Fitting a small binder to a bacterial deaminase

How can one small protein satisfy an exposed strand, a set of greasy patches and the charged side chains around them? The strand needs backbone hydrogen bonds, the patches need nonpolar cover, and the charges need water or a suitable partner. Our target, a deaminase from Pseudomonadota, poses all three problems to a 64-residue minibinder.

Target sequence: MDCTAHAEIQVIGDASRKEQSVSLRGATLIASGEPCALCYMAIRMAGIRNVRIVADRYEARDNGFDYLWTYQYLNPALIDELDVVTLVNDRKLYPFQMARMGVRN

Starting binder: MSFFFAFLLIPKGKNKKVYVAVEGEGSESSSKAKKKLNDLAKKTDDVDEILEALIDAAAAIAKN

Computed backbone of the complex, before any changes:
Amino acid sequence: MDCTAHAEIQVIGDASRKEQSVSLRGATLIASGEPCALCYMAIRMAGIRNVRIVADRYEARDNGFDYLWTYQYLNPALIDELDVVTLVNDRKLYPFQMARMGVRN
Amino acid sequence: MSFFFAFLLIPKGKNKKVYVAVEGEGSESSSKAKKKLNDLAKKTDDVDEILEALIDAAAAIAKN
């Protein structure tokens, strides 16, 4: 397991390789949860401006994915330059619930 | 946050290209989910439909 292999990193890397371009300008990224600071930086490096989020950073924290500590190392101006929108969906927590049921104690 | 999926839409003129990553272990269910998502994204520009399909795919992977 690679601690940096977040879904956002994987999809950006895969697309960059298959598009044969380090720029993904014009692309829209949709993520199940708000990107951590590492992923936000990768998004910015790829030139992606349009970001759509299902669960925000606090909802992700409350469901076992606490990346709040990462944002203190990121200049908030980076995020302000992006078009970040949280999507409204009645089922936004369903993937978290299913993941917890699948991971037996 | 990146616990289950990320979806990248790249406009190609009148068409679009779709990339999907899911953080589950590679499995037959995961591969089928990725294919379903890619096929749906080619048929619709409705972000809400795409979002619902992503949630369904993530839930299916988590059940395995």

In the starting model, the binder's first strand pairs with the target through backbone bonds from Phe5 to target Ser32, Phe7 to target Ile30 and Leu9 to target Thr28. Its second strand lies against the target helix carrying Ala15 and Glu19, while its second helix covers the target surface around Leu87, Arg91 and Pro95.

Every structure and every change in binding here is computed by a model, and none is measured. Each step makes one substitution in the running best and is compared with it.

In which direction does p.Phe3His, in the binder's opening loop, move predicted binding?

Result: Neither up nor down. Phe3 rests against target Phe65, Pro95 and Phe96, whereas histidine only grazes target Ser32 and Ala99. Those nonpolar contacts seem dispensable, and the starting design remains the running best.

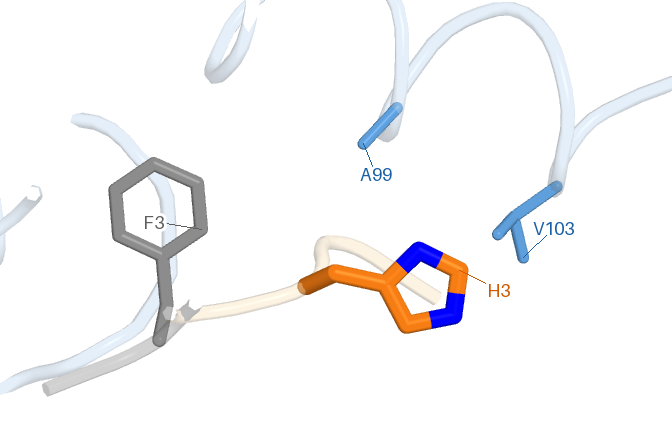
p.Phe3His near target Ala99 and Val103, with the old binder laid onto the new pose; the old side chain is gray, the new one orange and target residues blue. In every panel, a dashed line is a polar contact in that particular model; the text goes by what most predictions agree on, which may be fewer bonds.

With p.Lys63Trp, at the end of the second helix, would the binder be expected to hold on more firmly?

Result: No, about as firmly as before. Lysine and tryptophan both touch target Met98, so the large ring finds no additional partner. Lys63 stays.

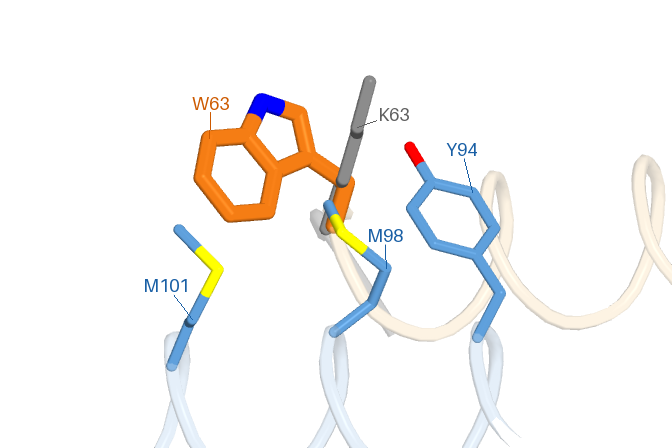
p.Lys63Trp with target Tyr94, Met98 and Met101.

Does p.Leu51Thr, earlier in that helix, make a better binder in the model?

Result: No, the two are on par. Leu51 touches target Val54, Leu87 and Asn89; threonine keeps only Leu87. Binder Ile55 picks up target Val54, which may compensate. The substitution is not kept.

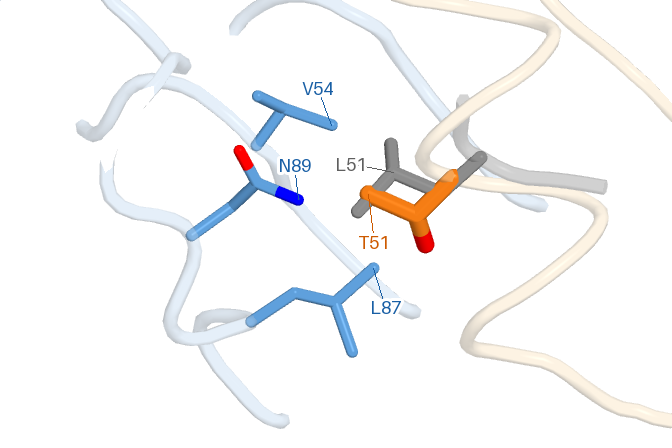
p.Leu51Thr with target Val54, Leu87 and Asn89.

Does p.Phe7Ala, in the first strand, improve predicted affinity?

Result: Yes, it improves, and this becomes the running best. Phe7 lies against target Ile30 and bonds to its backbone. Alanine instead faces target Ala7 and Glu8, and the pose shifts. Binder Phe5 leaves target Ser32 for Gly33, Tyr67 and Phe96. The strand appears to slip by one residue, turning position 7 toward a spot against the target helix that probably suits a small side chain.

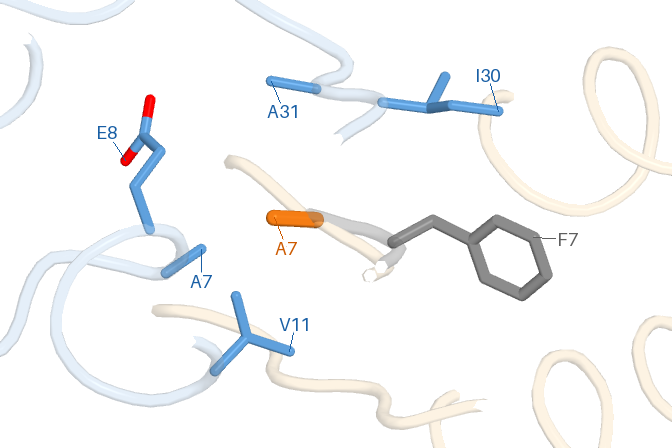
p.Phe7Ala with target Ala7, Glu8, Val11, Ile30 and Ala31.

Where does p.Ala7Val, at the same position, land in the prediction relative to the running best?

Result: On par. Valine restores the backbone bond to target Ile30, and binder Phe5 returns to target Ser32. Since the original pairing does about as well with valine, slippage alone cannot explain alanine's gain; shedding the bulky ring may matter more. Ala7 stays.

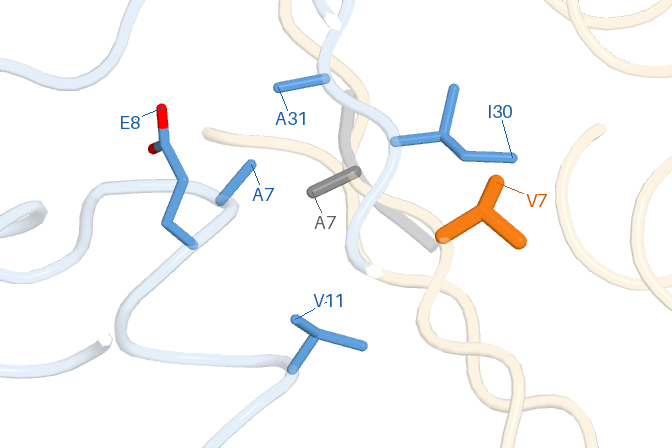
p.Ala7Val with target Ala7, Glu8, Val11, Ile30 and Ala31.

Which way does computed binding go with p.Phe3His, now alongside Ala7?

Result: It shows no clear change. Histidine trades contact with target Phe65 for a hydrogen bond to target Tyr67, while binder Met1 takes over at Phe65. The exchange looks even, and Phe3 is retained.

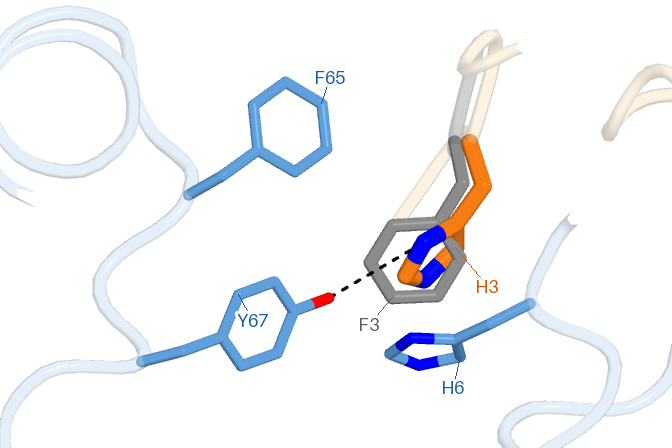
p.Phe3His with target His6, Phe65 and Tyr67.

Would p.Ile55Met, in the middle of the second helix, give a firmer modelled hold?

Result: No, the hold is much the same. Ile55 nestles among target Val54, Asn89, Arg91, Tyr94 and Pro95. Methionine keeps Arg91 and Pro95, and the pose shifts, with binder Phe5 bonding to target Ser32 again. A flexible nonpolar chain seems an adequate replacement, but Ile55 stays.

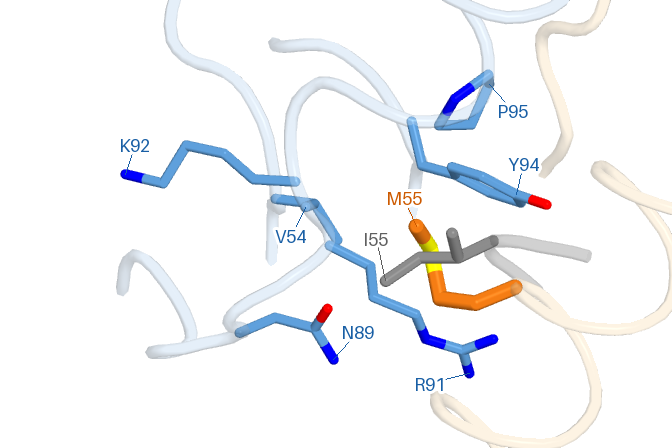
p.Ile55Met with target Val54, Asn89, Arg91, Tyr94 and Pro95.

Is the p.Tyr19Lys version, altered in the second strand, predicted to be the better binder?

Result: No, it is poorer and is set aside. Tyr19 covers target Ala15, Lys18 and Glu19 and hydrogen-bonds to that glutamate. Lysine keeps the first two contacts but forms no salt bridge with Glu19, and binder Leu9 loses target Ile12 and Ala15. An opposite charge nearby does not guarantee a pairing.

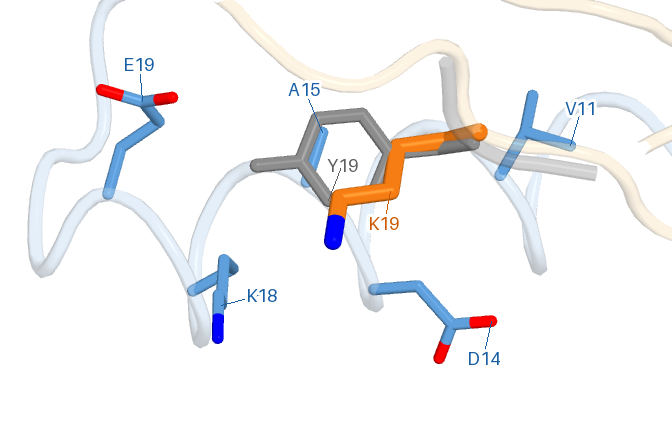
p.Tyr19Lys with target Ala15, Lys18 and Glu19.

Does expected affinity rise with p.Ala59Arg, in the second helix?

Result: No, it drops. Ala59 sits against target Tyr94 and Pro95, whereas arginine finds no stable partner. Binder Phe4 also loses target Pro95, Phe96 and Ala99. A long, charged chain probably cannot fit where the helix approaches so closely. Ala59 stays.

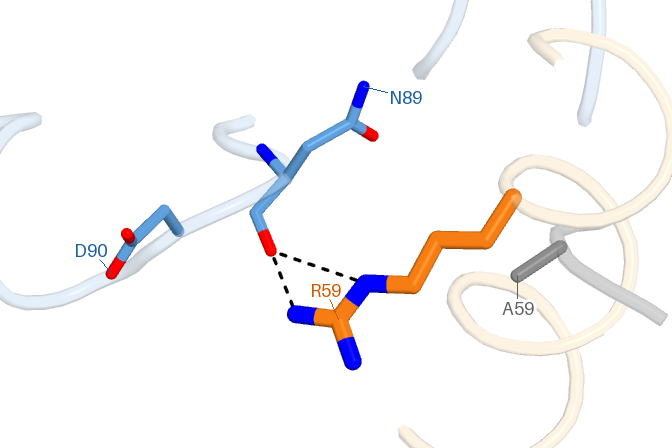
p.Ala59Arg near target Asn89 and Asp90, with the old binder laid onto the new pose.

Where does the model place p.Pro11Arg, at the end of the first strand?

Result: Far above the running best, which it replaces. Proline only brushes target Glu19 and Ala27. Arginine lies along target Glu19, Leu24 and Ala27, forms a salt bridge with Glu19, and hydrogen-bonds to the backbone of target Leu24 and Arg25. Its charged tip can donate several hydrogen bonds, and finding an acid and backbone oxygens together probably explains the gain.

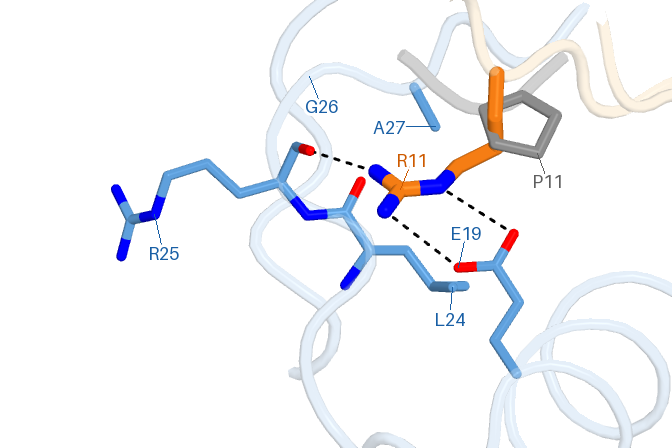
p.Pro11Arg with target Glu19, Leu24, Arg25 and Ala27.

In which direction does p.Leu8Ser, in the first strand, take predicted binding?

Result: Sharply downward. Leu8 now bonds to the backbone of target Ile30 and also rests against that residue. Serine preserves the bond but loses the side-chain contact, and binder Phe4 and Ala62 both lose target Pro95. Strand pairing seems to need nonpolar cover as well, so Leu8 stays.

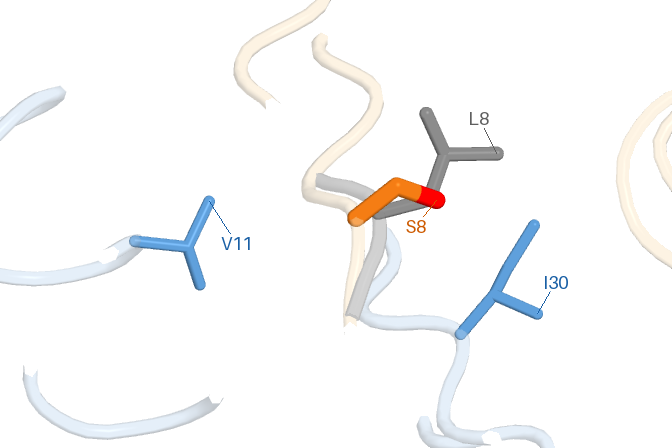
p.Leu8Ser with target Val11 and Ile30.

With Ala7 and Arg11 in place, would p.Leu51Thr be expected to grip more firmly?

Result: Yes, more firmly, and it is carried forward. Threonine keeps target Leu87 and Asn89 and gives up target Val54, which does not explain the gain. The same substitution made no difference earlier, so its value apparently depends on the rest of the binder.

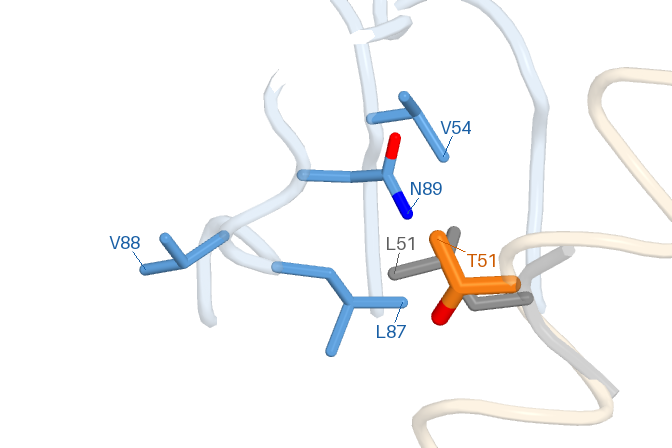
p.Leu51Thr with target Val54, Leu87 and Asn89.

Does neighboring p.Glu52Asp make a better binder by the model's estimate?

Result: No, they are level. Both acids hydrogen-bond to target Asn89 and form a salt bridge with target Arg91; aspartate adds a hydrogen bond to Arg91 that involves backbone. Either length seems to serve, and Glu52 is retained.

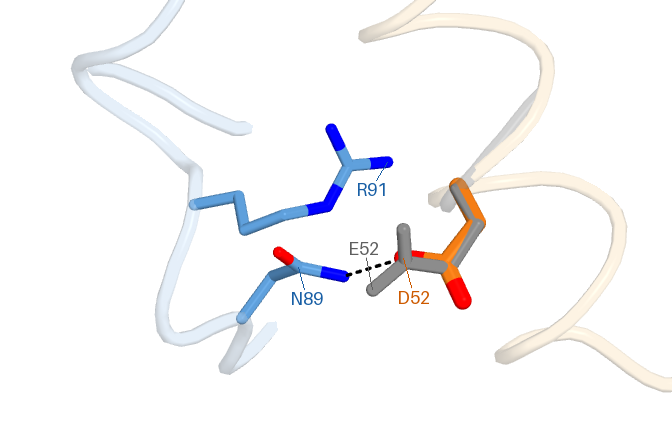
p.Glu52Asp with target Asn89 and Arg91.

Does p.Ile10Asn, in the first strand, improve computed affinity?

Result: No, it falls steeply. Ile10 makes a backbone bond with target Thr28. Asparagine loses this, instead hydrogen-bonding to target Glu19 and touching Ala27. The pose shifts, returning binder Phe5 to target Ser32. Asparagine favors strands less than isoleucine does, which may undo the local pairing. Ile10 stays.

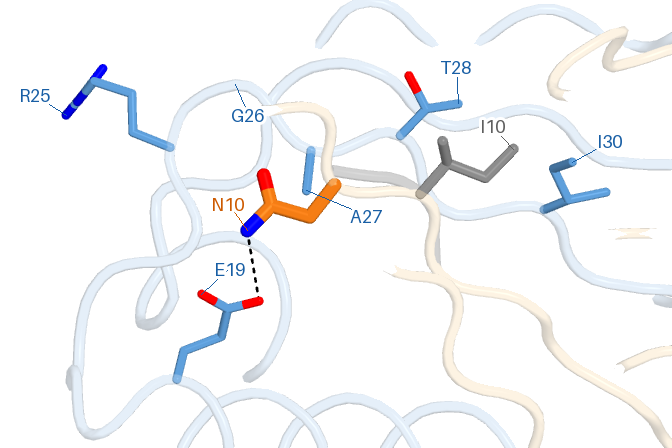
p.Ile10Asn with target Glu19, Ala27 and Thr28.

Where is p.Tyr19Val, in the second strand, predicted to land?

Result: Below the running best, so it is dropped. Valine touches target Val11, Asp14 and Ala15, but loses target Lys18 and the hydrogen bond to Glu19. As with lysine, binder Leu9 also leaves target Ile12. Tyrosine's combination of a broad ring and a far-reaching hydroxyl seems to be what both replacements lack.

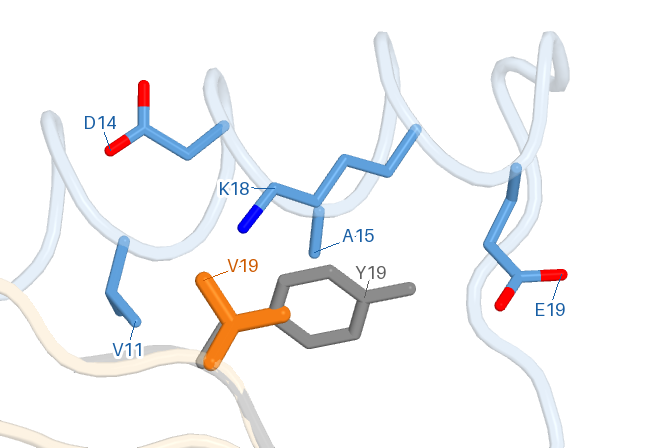
p.Tyr19Val with target Val11, Asp14, Ala15, Lys18 and Glu19.

Which way does modelled binding move with p.Ile55Ala, in the second helix?

Result: A long way down. Alanine keeps target Val54 but no longer reaches Asn89, Arg91, Tyr94 or Pro95, and binder Phe4 loses target Pro95 and Ala99. Since methionine was tolerated earlier, the likely requirement is enough nonpolar bulk to fill this space. Ile55 stays.

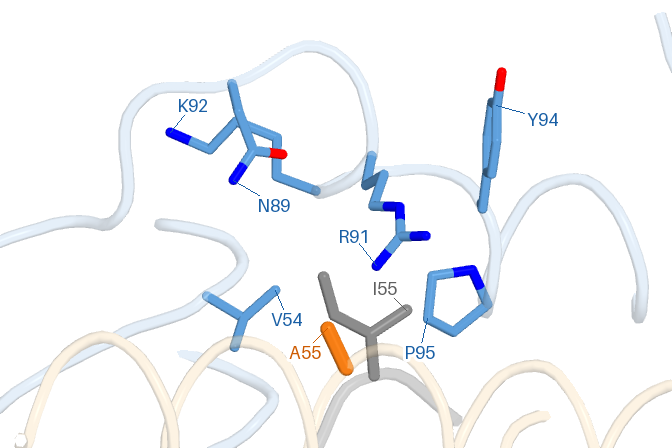
p.Ile55Ala with target Val54, Asn89, Arg91, Tyr94 and Pro95.

Would p.Ile10Tyr, in the first strand, tighten the predicted hold?

Result: No, it loosens it greatly and is discarded. Tyrosine contacts target Glu19, Leu24 and Ala27, but the backbone bond to target Thr28 disappears and the pose shifts. Like asparagine, it turns toward the site that binder Arg11 uses. Both may therefore disturb the alignment that serves the arginine.

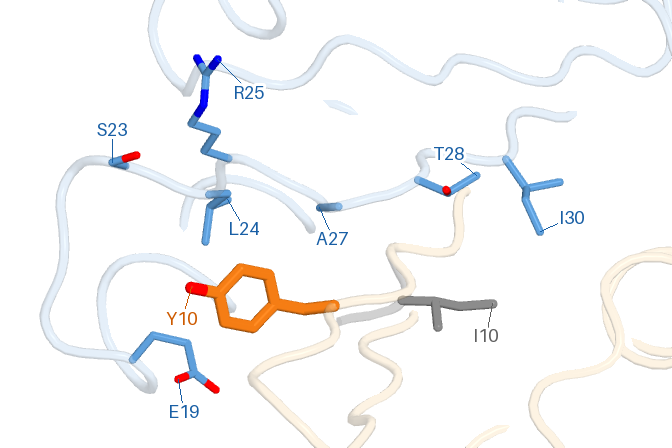
p.Ile10Tyr with target Glu19, Leu24, Ala27 and Thr28.

Is p.Leu54Trp, in the second helix, expected to give the better binder?

Result: No, a far poorer one. Leu54 fits against target Ile30, Ala31 and Ser32. Tryptophan makes no lasting target contact, the pose shifts, and binder Phe4 loses target Pro95 and Ala99. The ring is probably too large for this space beside the paired strands. Leu54 stays.

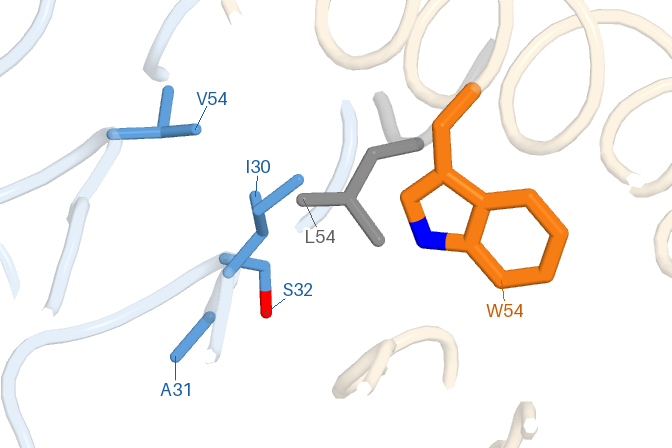
p.Leu54Trp with target Ile30, Ala31 and Ser32.

The best design overall carries p.Phe7Ala, p.Pro11Arg and p.Leu51Thr. It is predicted to bind far better than the starting design, with a confidently modelled interface.

Final binder: MSFFFAALLIRKGKNKKVYVAVEGEGSESSSKAKKKLNDLAKKTDDVDEITEALIDAAAAIAKN

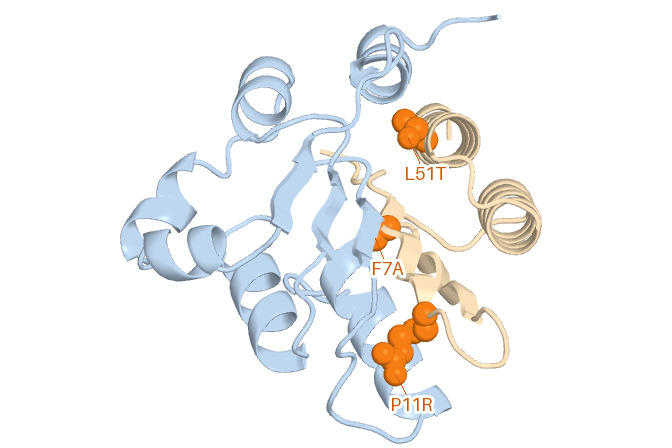
The final complex, with the target pale blue, the binder pale orange and the side chains that differ from the start as orange spheres.

What, then, does this target want? The predictions favor a strand whose positions 6, 8 and 10 pair with target Ser32, Ile30 and Thr28. Along it, they favor a small residue at 7, nonpolar leucine at 8, isoleucine at 10, and arginine at 11 to engage target Glu19 and the nearby loop backbone. Binder Tyr19 meets the same glutamate from the second strand.

On the binder's helix, they favor leucine at 54, a sizable nonpolar chain at 55 and compact alanine at 59. Threonine helps at 51 once Ala7 and Arg11 are present, and either acid at 52 pairs with target Arg91. Positions 3 and 63 tolerate the changes tried.

The predictions argue against shrinking the side chains at 8 and 55, crowding 54 or 59, replacing Tyr19 with lysine or valine, and gaining side-chain contacts at 10 at the cost of its backbone bond to target Thr28.